# Fitting a nanobody to a tryptophan and methionine loop

How does a protein grip an exposed loop that mixes greasy side chains with bare backbone and has charges on its flanks? It has to cover the nonpolar surface without stranding polar groups that were comfortable in water. That is the problem posed by this site on the dihydrolipoyllysine-residue acetyltransferase component of a bacterial pyruvate dehydrogenase complex.

The target sequence: MKVEVLLPQWGMGMSEGTITSWLKKVGDRVQEDEPLAEIEAEKATQELESPAAGTLAEILVEEGQETKVRTVIAIIETD

The starting nanobody: QVQLQESGGGLVQAGGSLRLSCAASGSTSRLKFMGWYRQAPGKEREQVAGITRKGRSDYADSVKGRFTISRDNDTVYLQMNSLKPEDTAVYYCAAARTNWFGEEGEYDYWGQGTQVTVSS

Predicted starting complex, target first:
């Protein structure tokens, strides 16, 4: 089963964010709530946590690109 | 199998304060985001405030500086100060397993609502 990882909206006025660092690589096993990326938005940086346990199957958005909230940025393959 | 129960609503004079509480029960270990919506008569439901599990919060412009959201585990609070008649509404607690602000349809659980009435 595939779980889409979306760029999160951490504030009511947030329209976009920038992935400053991917903390995992395609093929890595991840747990639910495990940090996947650091995202900068609205003068703050926070860690995006995995929504599910599984394998990071795809990364769809590169570091440094301004990206709209709710854009699919990665795929987790779950059991 | 999560239940949300609001309390703390009521009638208050303009300029007054109320503190709403929302307690989550059941299988709550995966609740990451909790927040408050309100719906006044004849208006669409609007998001008032929200808070992530790590404490990141935000507010609607209409309540910034007057309302404070806080969270203690599976209980979220909304401290409402300097209340105005336009704050009159049914206030709903909402929760999600995602750790972010969503649109109304993205919340997994909703409370039944608590009435707040602010008289002039």
């Amino acid at each position: 089963m595939k779980v889409e990882v979306l760029l999160p909206q951490w504030g009511m006025g947030m329209s976009e964010g920038t992935i400053t660092s991917w903390l995992k690589k395609v093929g890595d096993r991840v747990q639910e709530d495990e940090p996947l990326a650091e995202i900068e938005a609205e003068k703050a940086t926070q860690e995006l946590e995995s929504p599910a346990a599984g394998t990071l199957a795809e990364i769809l958005v590169e570091e440094g690109q301004e990206t709209k909230v709710r854009t699919v940025i990665a795929i987790i393959e779950t059991d | 199998q999560v239940q949300l129960q609001e309390s703390g609503g009521g009638l208050v004079q303009a300029g007054g304060s109320l503190r709403l509480s929302c307690a989550a029960s059941g299988s709550t270990s995966r609740l990451k985001f909790m927040g408050w919506y309100r719906q006044a008569p004849g208006k669409e439901r609007e998001q008032v405030a929200g808070i992530t599990r790590k404490g990141r919060s935000d507010y609607a412009d209409s309540v910034k500086g007057r309302f404070t959201i806080s969270r203690d585990n599976d209980t979220v609070y909304l401290q409402m100060n300097s209340l105005k008649p336009e704050d009159t509404a049914v206030y709903y607690c909402a929760a999600a397993r995602t750790n972010w602000f969503g649109e109304e349809g993205e919340y997994d659980y909703w409370g039944q609502g608590t009435q707040v009435t602010v008289s002039s």

Residues are numbered sequentially along each chain, not by an antibody scheme. All structures and binding changes here are computed, and none has been checked by measurement.

The target loop runs Pro8, Gln9, Trp10, Gly11, Met12, Gly13. The site also takes in the target's Leu6, Gln46 and Glu49 on strands, and its Glu32, Asp33 and Arg70 in other loops. Each mutant changes the binder and is compared with the template, the best design so far.

## CDR2 at Met12

Is Asp58Asn/Gly102Asn an improvement on the starting template? No, it is predicted to be a step backward. Binder Asp58 lies against target Gly11 and Met12 and hydrogen-bonds to the Met12 backbone, while binder Gly102 only grazes target Arg70. The mutant cannot be placed reliably, so its new contacts are unknown.

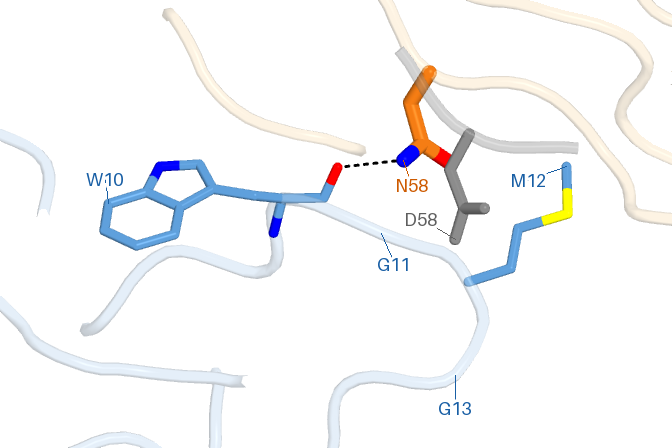
Asp58Asn near target Gly11 and Met12, with the old side chain in gray, the new one in orange and target residues in blue. Throughout, dashed lines are the polar contacts of just the one model drawn; the text follows the consensus of the predictions, so the two can differ.

What's the verdict on Asp58Glu/Tyr59Phe? Unfavourable, with weaker predicted binding. Binder Tyr59, which loses its hydroxyl, only brushes target Met12. Glutamate keeps the charge at 58 but may overshoot the backbone that aspartate reaches, though no dependable complex emerges to confirm this.

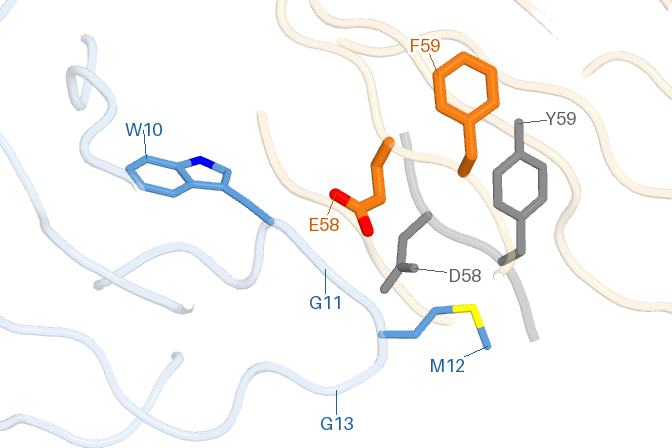
Asp58Glu and Tyr59Phe beside target Gly11 and Met12.

How is binding affected by Arg30Lys/Asp58Gln? Negatively, in the prediction, and the binding geometry is again uncertain. Binder Arg30 hardly meets target Glu32, and lysine keeps its charge. Suspicion falls on Asp58, replaced in every mutant so far, although never alone.

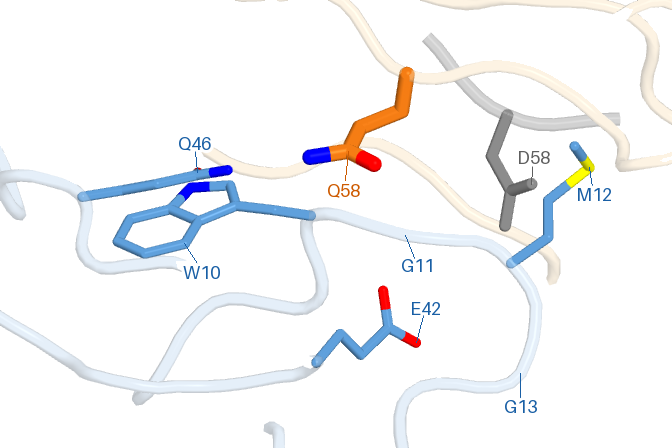
Asp58Gln with target Trp10, Gly11 and Met12.

## The surface around Trp10

True or false: Arg56Leu/Trp100Phe binds about as well as the template? False; it is predicted to bind better, and becomes the new template. Binder Arg56 rests on target Trp10 and Gln46 and hydrogen-bonds to the Trp10 backbone. Leucine gives up that bond but keeps the packing, adding target Lys43 and Ala44, and binder Ser57 gains a backbone hydrogen bond to Lys43.

In CDR3, Trp100 covers target Leu6, Pro8 and Gln9, whereas phenylalanine covers Pro8, Gln9 and Trp10. Both new side chains bring compact nonpolar surface to the target's indole ring, a plausible source of the gain.

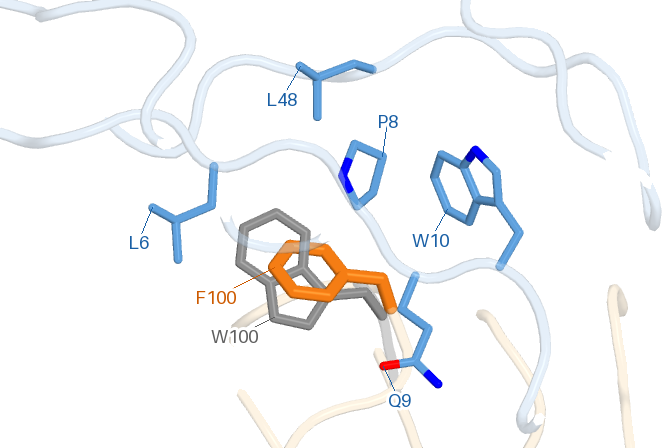
Trp100Phe among target Leu6, Pro8, Gln9 and Trp10.

Does Thr52Ser/Ser57Thr improve on this template? No, the prediction is far worse, with no trustworthy pose. Serine removes a methyl group from binder Thr52, which sits against target Trp10, and threonine adds a branch at 57, whose backbone bonds to target Lys43. Either could disturb the fit.

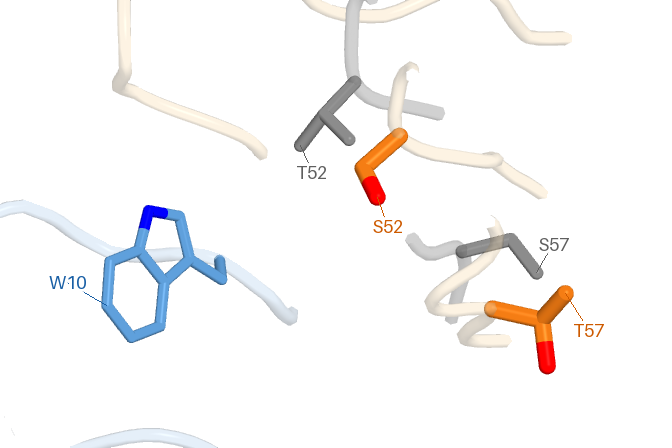
Thr52Ser and Ser57Thr near target Trp10.

What's the verdict on Thr52Asp/Asp58Glu? Strongly unfavourable for computed binding. No reliable complex forms, but a carboxylate at 52 would probably be costly to bury against target Trp10, and glutamate again alters the side chain that bonds to target Met12.

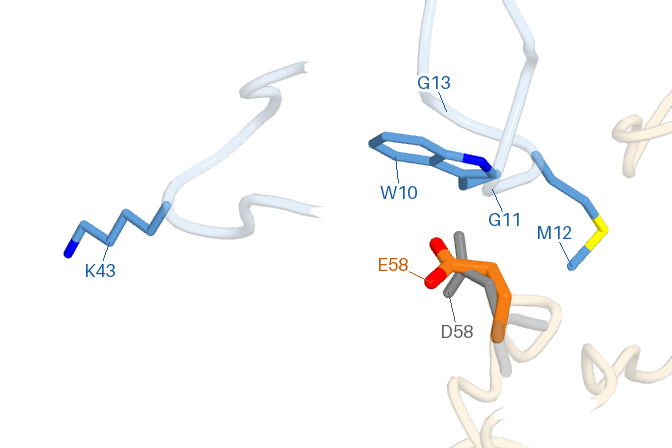
Asp58Glu near target Gly11, Met12 and Lys43.

How does binding respond to Arg53His/Phe100Val? It is expected to weaken. Binder Arg53 forms a salt bridge with target Asp33, whereas histidine merely skims target Glu49. Valine reaches Pro8 but not the target's Gln9 or Trp10, and binder Leu56 comes off target Lys43. Both charge pairing and surface coverage shrink.

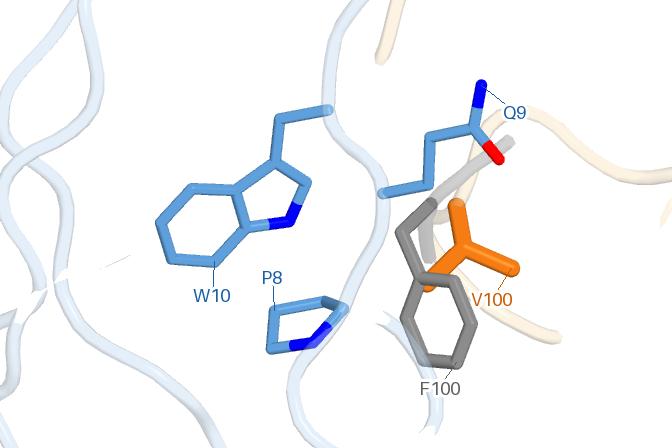
Phe100Val facing target Pro8, Gln9 and Trp10.

Is it true that Leu56Asn/Phe101Ile roughly matches the template? No, its predicted binding is much weaker, and its placement unresolved. Binder Phe101 lies along the target from Gln9 to Met12, with its backbone bonded to the Gln9 backbone and to Arg70. Isoleucine lacks that flat ring, and asparagine puts a polar amide where Leu56 covers target Trp10, so both may erode the nonpolar core.

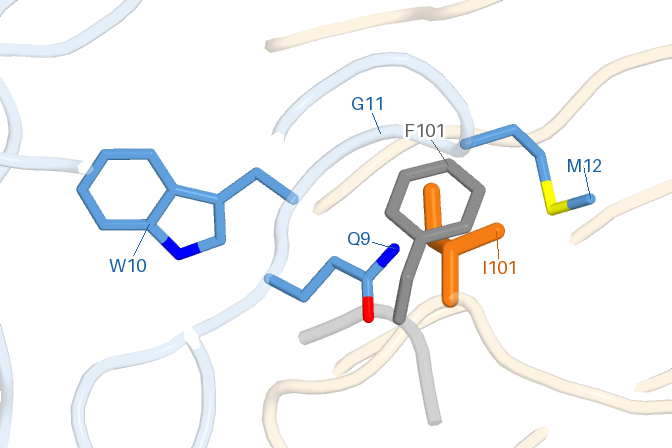
Phe101Ile along target Gln9, Trp10, Gly11 and Met12.

## The polar rim and the central loop

Is Lys32Ile/Thr52Asn an improvement? No, modelled binding declines. Binder Lys32 pairs with target Glu32 and Asp33, while isoleucine finds no lasting partner. Position 52 trades packing on target Trp10 for a hydrogen bond to Gln46, and binder Leu56 and Ser57 lose target Lys43. New packing by binder Arg30 on Glu32 and Phe100 on Leu6 apparently cannot compensate.

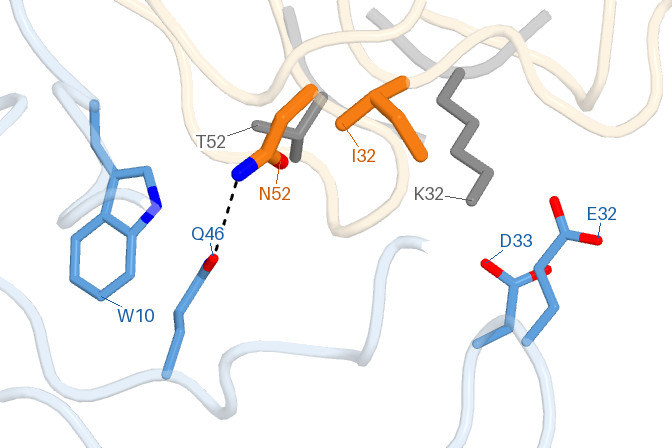
Lys32Ile and Thr52Asn with target Glu32, Asp33, Trp10 and Gln46.

What's the verdict on Ser57Glu/Asn99Tyr? Unfavourable, with weaker predicted binding. Binder Ser57 meets target Lys43 through its backbone, and Asn99 lightly touches target Trp10 and Glu49. Larger side chains may crowd these spots, but without a credible pose the cause stays open.

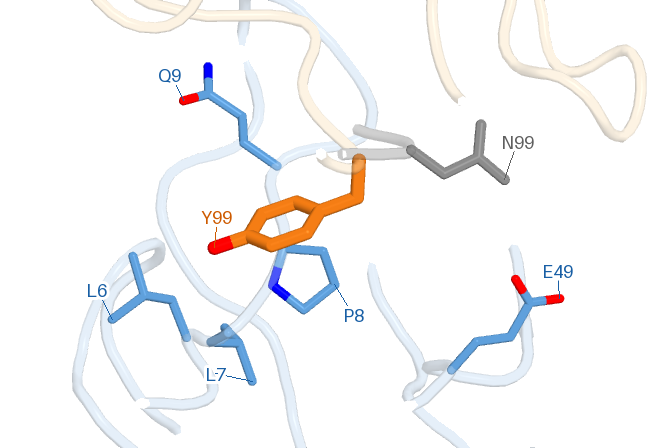
Asn99Tyr near target Leu6, Pro8, Gln9 and Glu49.

How is binding affected by Asp58Ser/Phe101Trp? Negatively, by prediction. Serine keeps the hydrogen bond to the target Met12 backbone but no longer packs on that residue, and tryptophan keeps the backbone bonds at 101 but loses packing on target Gln9.

The rim shifts too. Binder Lys32 swaps target Glu32 for Glu49, Arg53 loses Asp33 and Leu56 loses Lys43, while binder Arg30 packs on Glu32 and Thr52 bonds to Gln46. Keeping the central hydrogen bonds seems not to be enough.

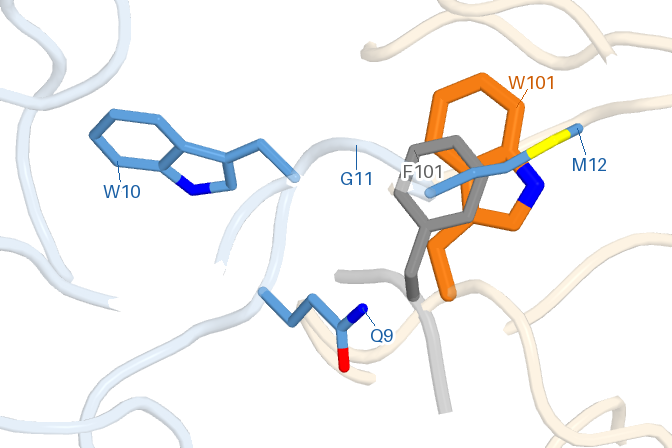
Phe101Trp against target Gln9, Trp10, Gly11 and Met12.

True or false: Arg30Tyr/Phe101Gln binds about as well as the template? False; it is predicted to bind far worse, with no convincing docked structure. In this template binder Arg30 forms a salt bridge with target Glu32, which tyrosine cannot make. Glutamine, meanwhile, is probably a poor substitute for the ring lying across target Trp10 and Met12.

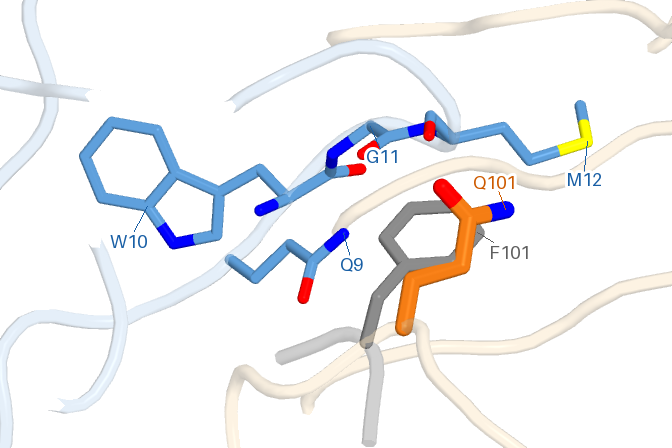
Phe101Gln beside target Trp10, Gly11 and Met12.

## CDR3 near Leu6 and Arg70

Does Thr98Arg/Asn99Asp improve on the template? Yes, predicted binding improves, and both mutations carry forward. Binder Thr98 has no steady contact, but arginine reaches target Leu6, and Phe100 now packs there too. Asp99 stays marginal, brushing target Trp10, and binder Leu56 loses packing on target Lys43. Better cover for Leu6, perhaps from arginine's long hydrocarbon stem, may explain the gain.

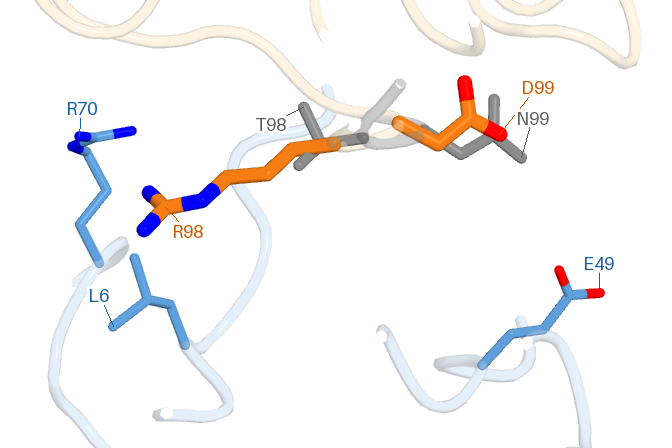
Thr98Arg and Asn99Asp with target Leu6, Glu49 and Arg70.

What's the verdict on Asp58Glu/Phe101Tyr? Very unfavourable, with much weaker computed binding and no settled pose. Both mutations are conservative, yet each lengthens a binder side chain that rests on target Gly11 and Met12, where room may be scarce.

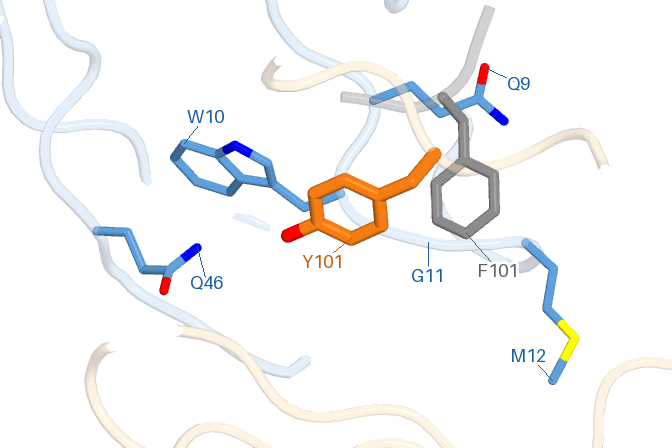
Phe101Tyr next to target Trp10, Gly11 and Met12.

How is binding affected by Gly102Gln/Glu103Arg? Positively, according to the prediction, so this becomes the template. Binder Gly102 and Glu103 only graze target Arg70. Gln102 does the same, while Arg103 packs against it despite their like charges, and binder Arg53 loses its salt bridge to target Asp33. Arginines can stack their flat ends, but these contacts do not clearly explain the gain.

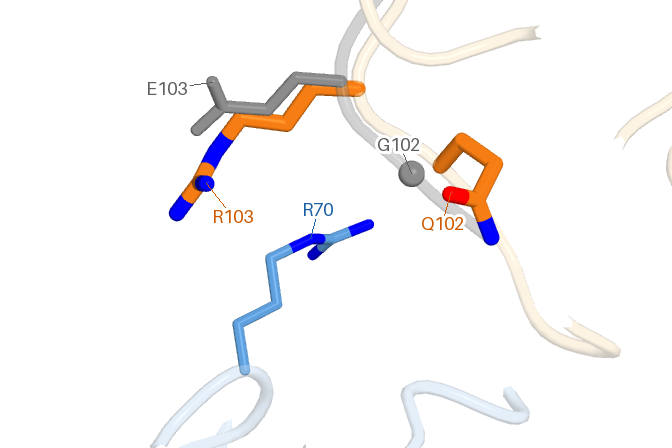
Gly102Gln and Glu103Arg beside target Arg70.

Is it true that Leu56Phe/Arg103Asp binds about as well as this template? No, it is predicted to bind much worse. Asp103 forms a salt bridge with target Arg70, and binder Arg53 regains Asp33, but Arg70 loses its bonds to binder Glu106 and the Phe101 backbone. Phe56 keeps target Trp10 while dropping the Lys43 and Gln46 contacts that leucine makes in this template. An attractive new charge pair may come at the expense of its neighbours.

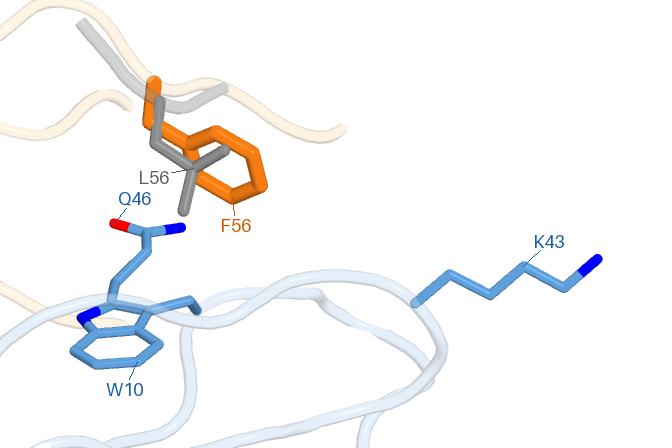
Leu56Phe with target Trp10, Lys43 and Gln46.

## Around Glu49 and Pro8

Is Lys54Leu/Tyr59Leu an improvement? Yes, it is predicted to bind better, and it takes over as template. Leu54 gives up lysine's salt bridge with target Glu49 and barely reaches it, while Leu59, like the tyrosine, just skims target Met12. Binder Arg53, however, now packs on target Asp33 and forms a salt bridge with it. The benefit may be indirect, through the way CDR2 settles.

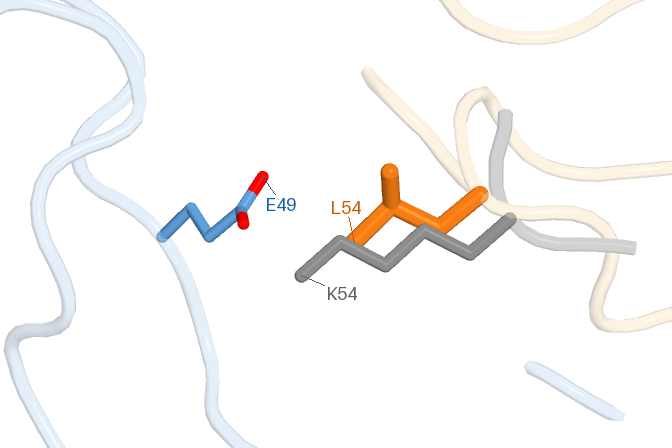
Lys54Leu near target Glu49.

What's the verdict on Phe100Ser/Phe101Tyr? Unfavourable for predicted binding. Tyr101 preserves phenylalanine's contacts, but Ser100 keeps only the packing on target Pro8, letting go of Leu6, and binder Ala60 slips off target Met12. New hydrogen bonds, from Ser100 to the target Gln9 backbone and from the Asp99 backbone to target Trp10, seem not to repay the lost packing.

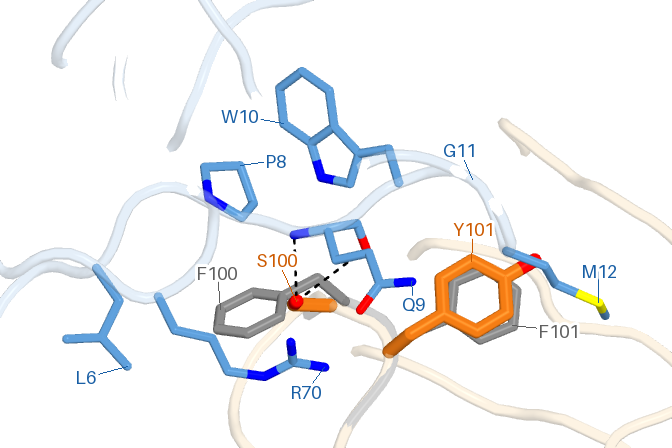
Phe100Ser and Phe101Tyr along target Leu6, Pro8, Gln9, Trp10 and Met12.

How is binding affected by Ser57Thr/Phe100His? It is expected to weaken. In this template neither serine nor threonine at 57 holds a steady contact. Histidine keeps target Pro8 and Gln9 but misses Leu6, suggesting that a smaller, more polar ring suits this patch less well.

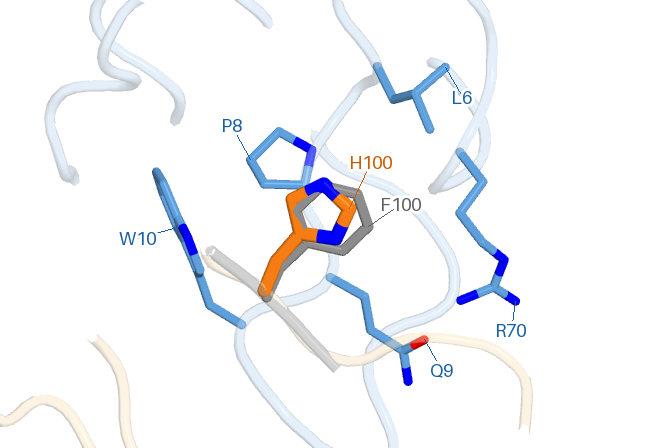
Phe100His over target Leu6, Pro8 and Gln9.

## What this target wants

The best design carries Lys54Leu/Arg56Leu/Tyr59Leu/Thr98Arg/Asn99Asp/Trp100Phe/Gly102Gln/Glu103Arg. It is predicted to bind far better than the starting nanobody, with a confidently modelled interface.

Its sequence: QVQLQESGGGLVQAGGSLRLSCAASGSTSRLKFMGWYRQAPGKEREQVAGITRLGLSDLADSVKGRFTISRDNDTVYLQMNSLKPEDTAVYYCAAARRDFFQREGEYDYWGQGTQVTVSS

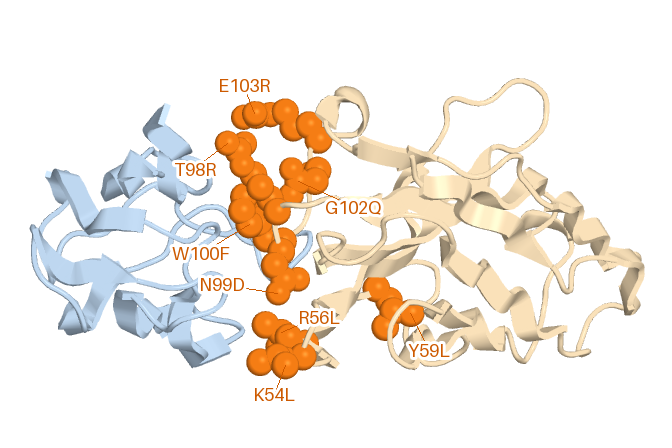
The final complex, with the target in pale blue, the binder in pale orange and side chains that differ from the start as orange spheres.

The predictions favor a closely fitted nonpolar core. Binder Phe101 lies along the target from Gln9 to Met12, anchored by backbone hydrogen bonds. Phe100 covers target Leu6, Pro8 and Gln9, with Arg98 also on Leu6, and the medium-sized Leu56 rests on target Trp10. At target Met12, the short Asp58 supplies both packing and a bond to the backbone, flanked by binder Gln47 and Ala60.

On the acidic rim, the predictions favor positive side chains: binder Lys32 pairs with target Glu32 and Asp33, and Arg53 with Asp33 and Glu49. Charge matching alone is a poor guide, though, since the best design drops the Lys54 salt bridge and tolerates Arg103 beside target Arg70 and Asp99 near target Glu49.

The changes to avoid are replacing binder Asp58 or Phe101, even conservatively, putting a small or polar residue at 100, making Leu56 polar or bulkier, disturbing Thr52, and removing the charge at 32 or 53. Because the mutations all come in pairs, these are patterns in the predictions rather than isolated effects of single residues.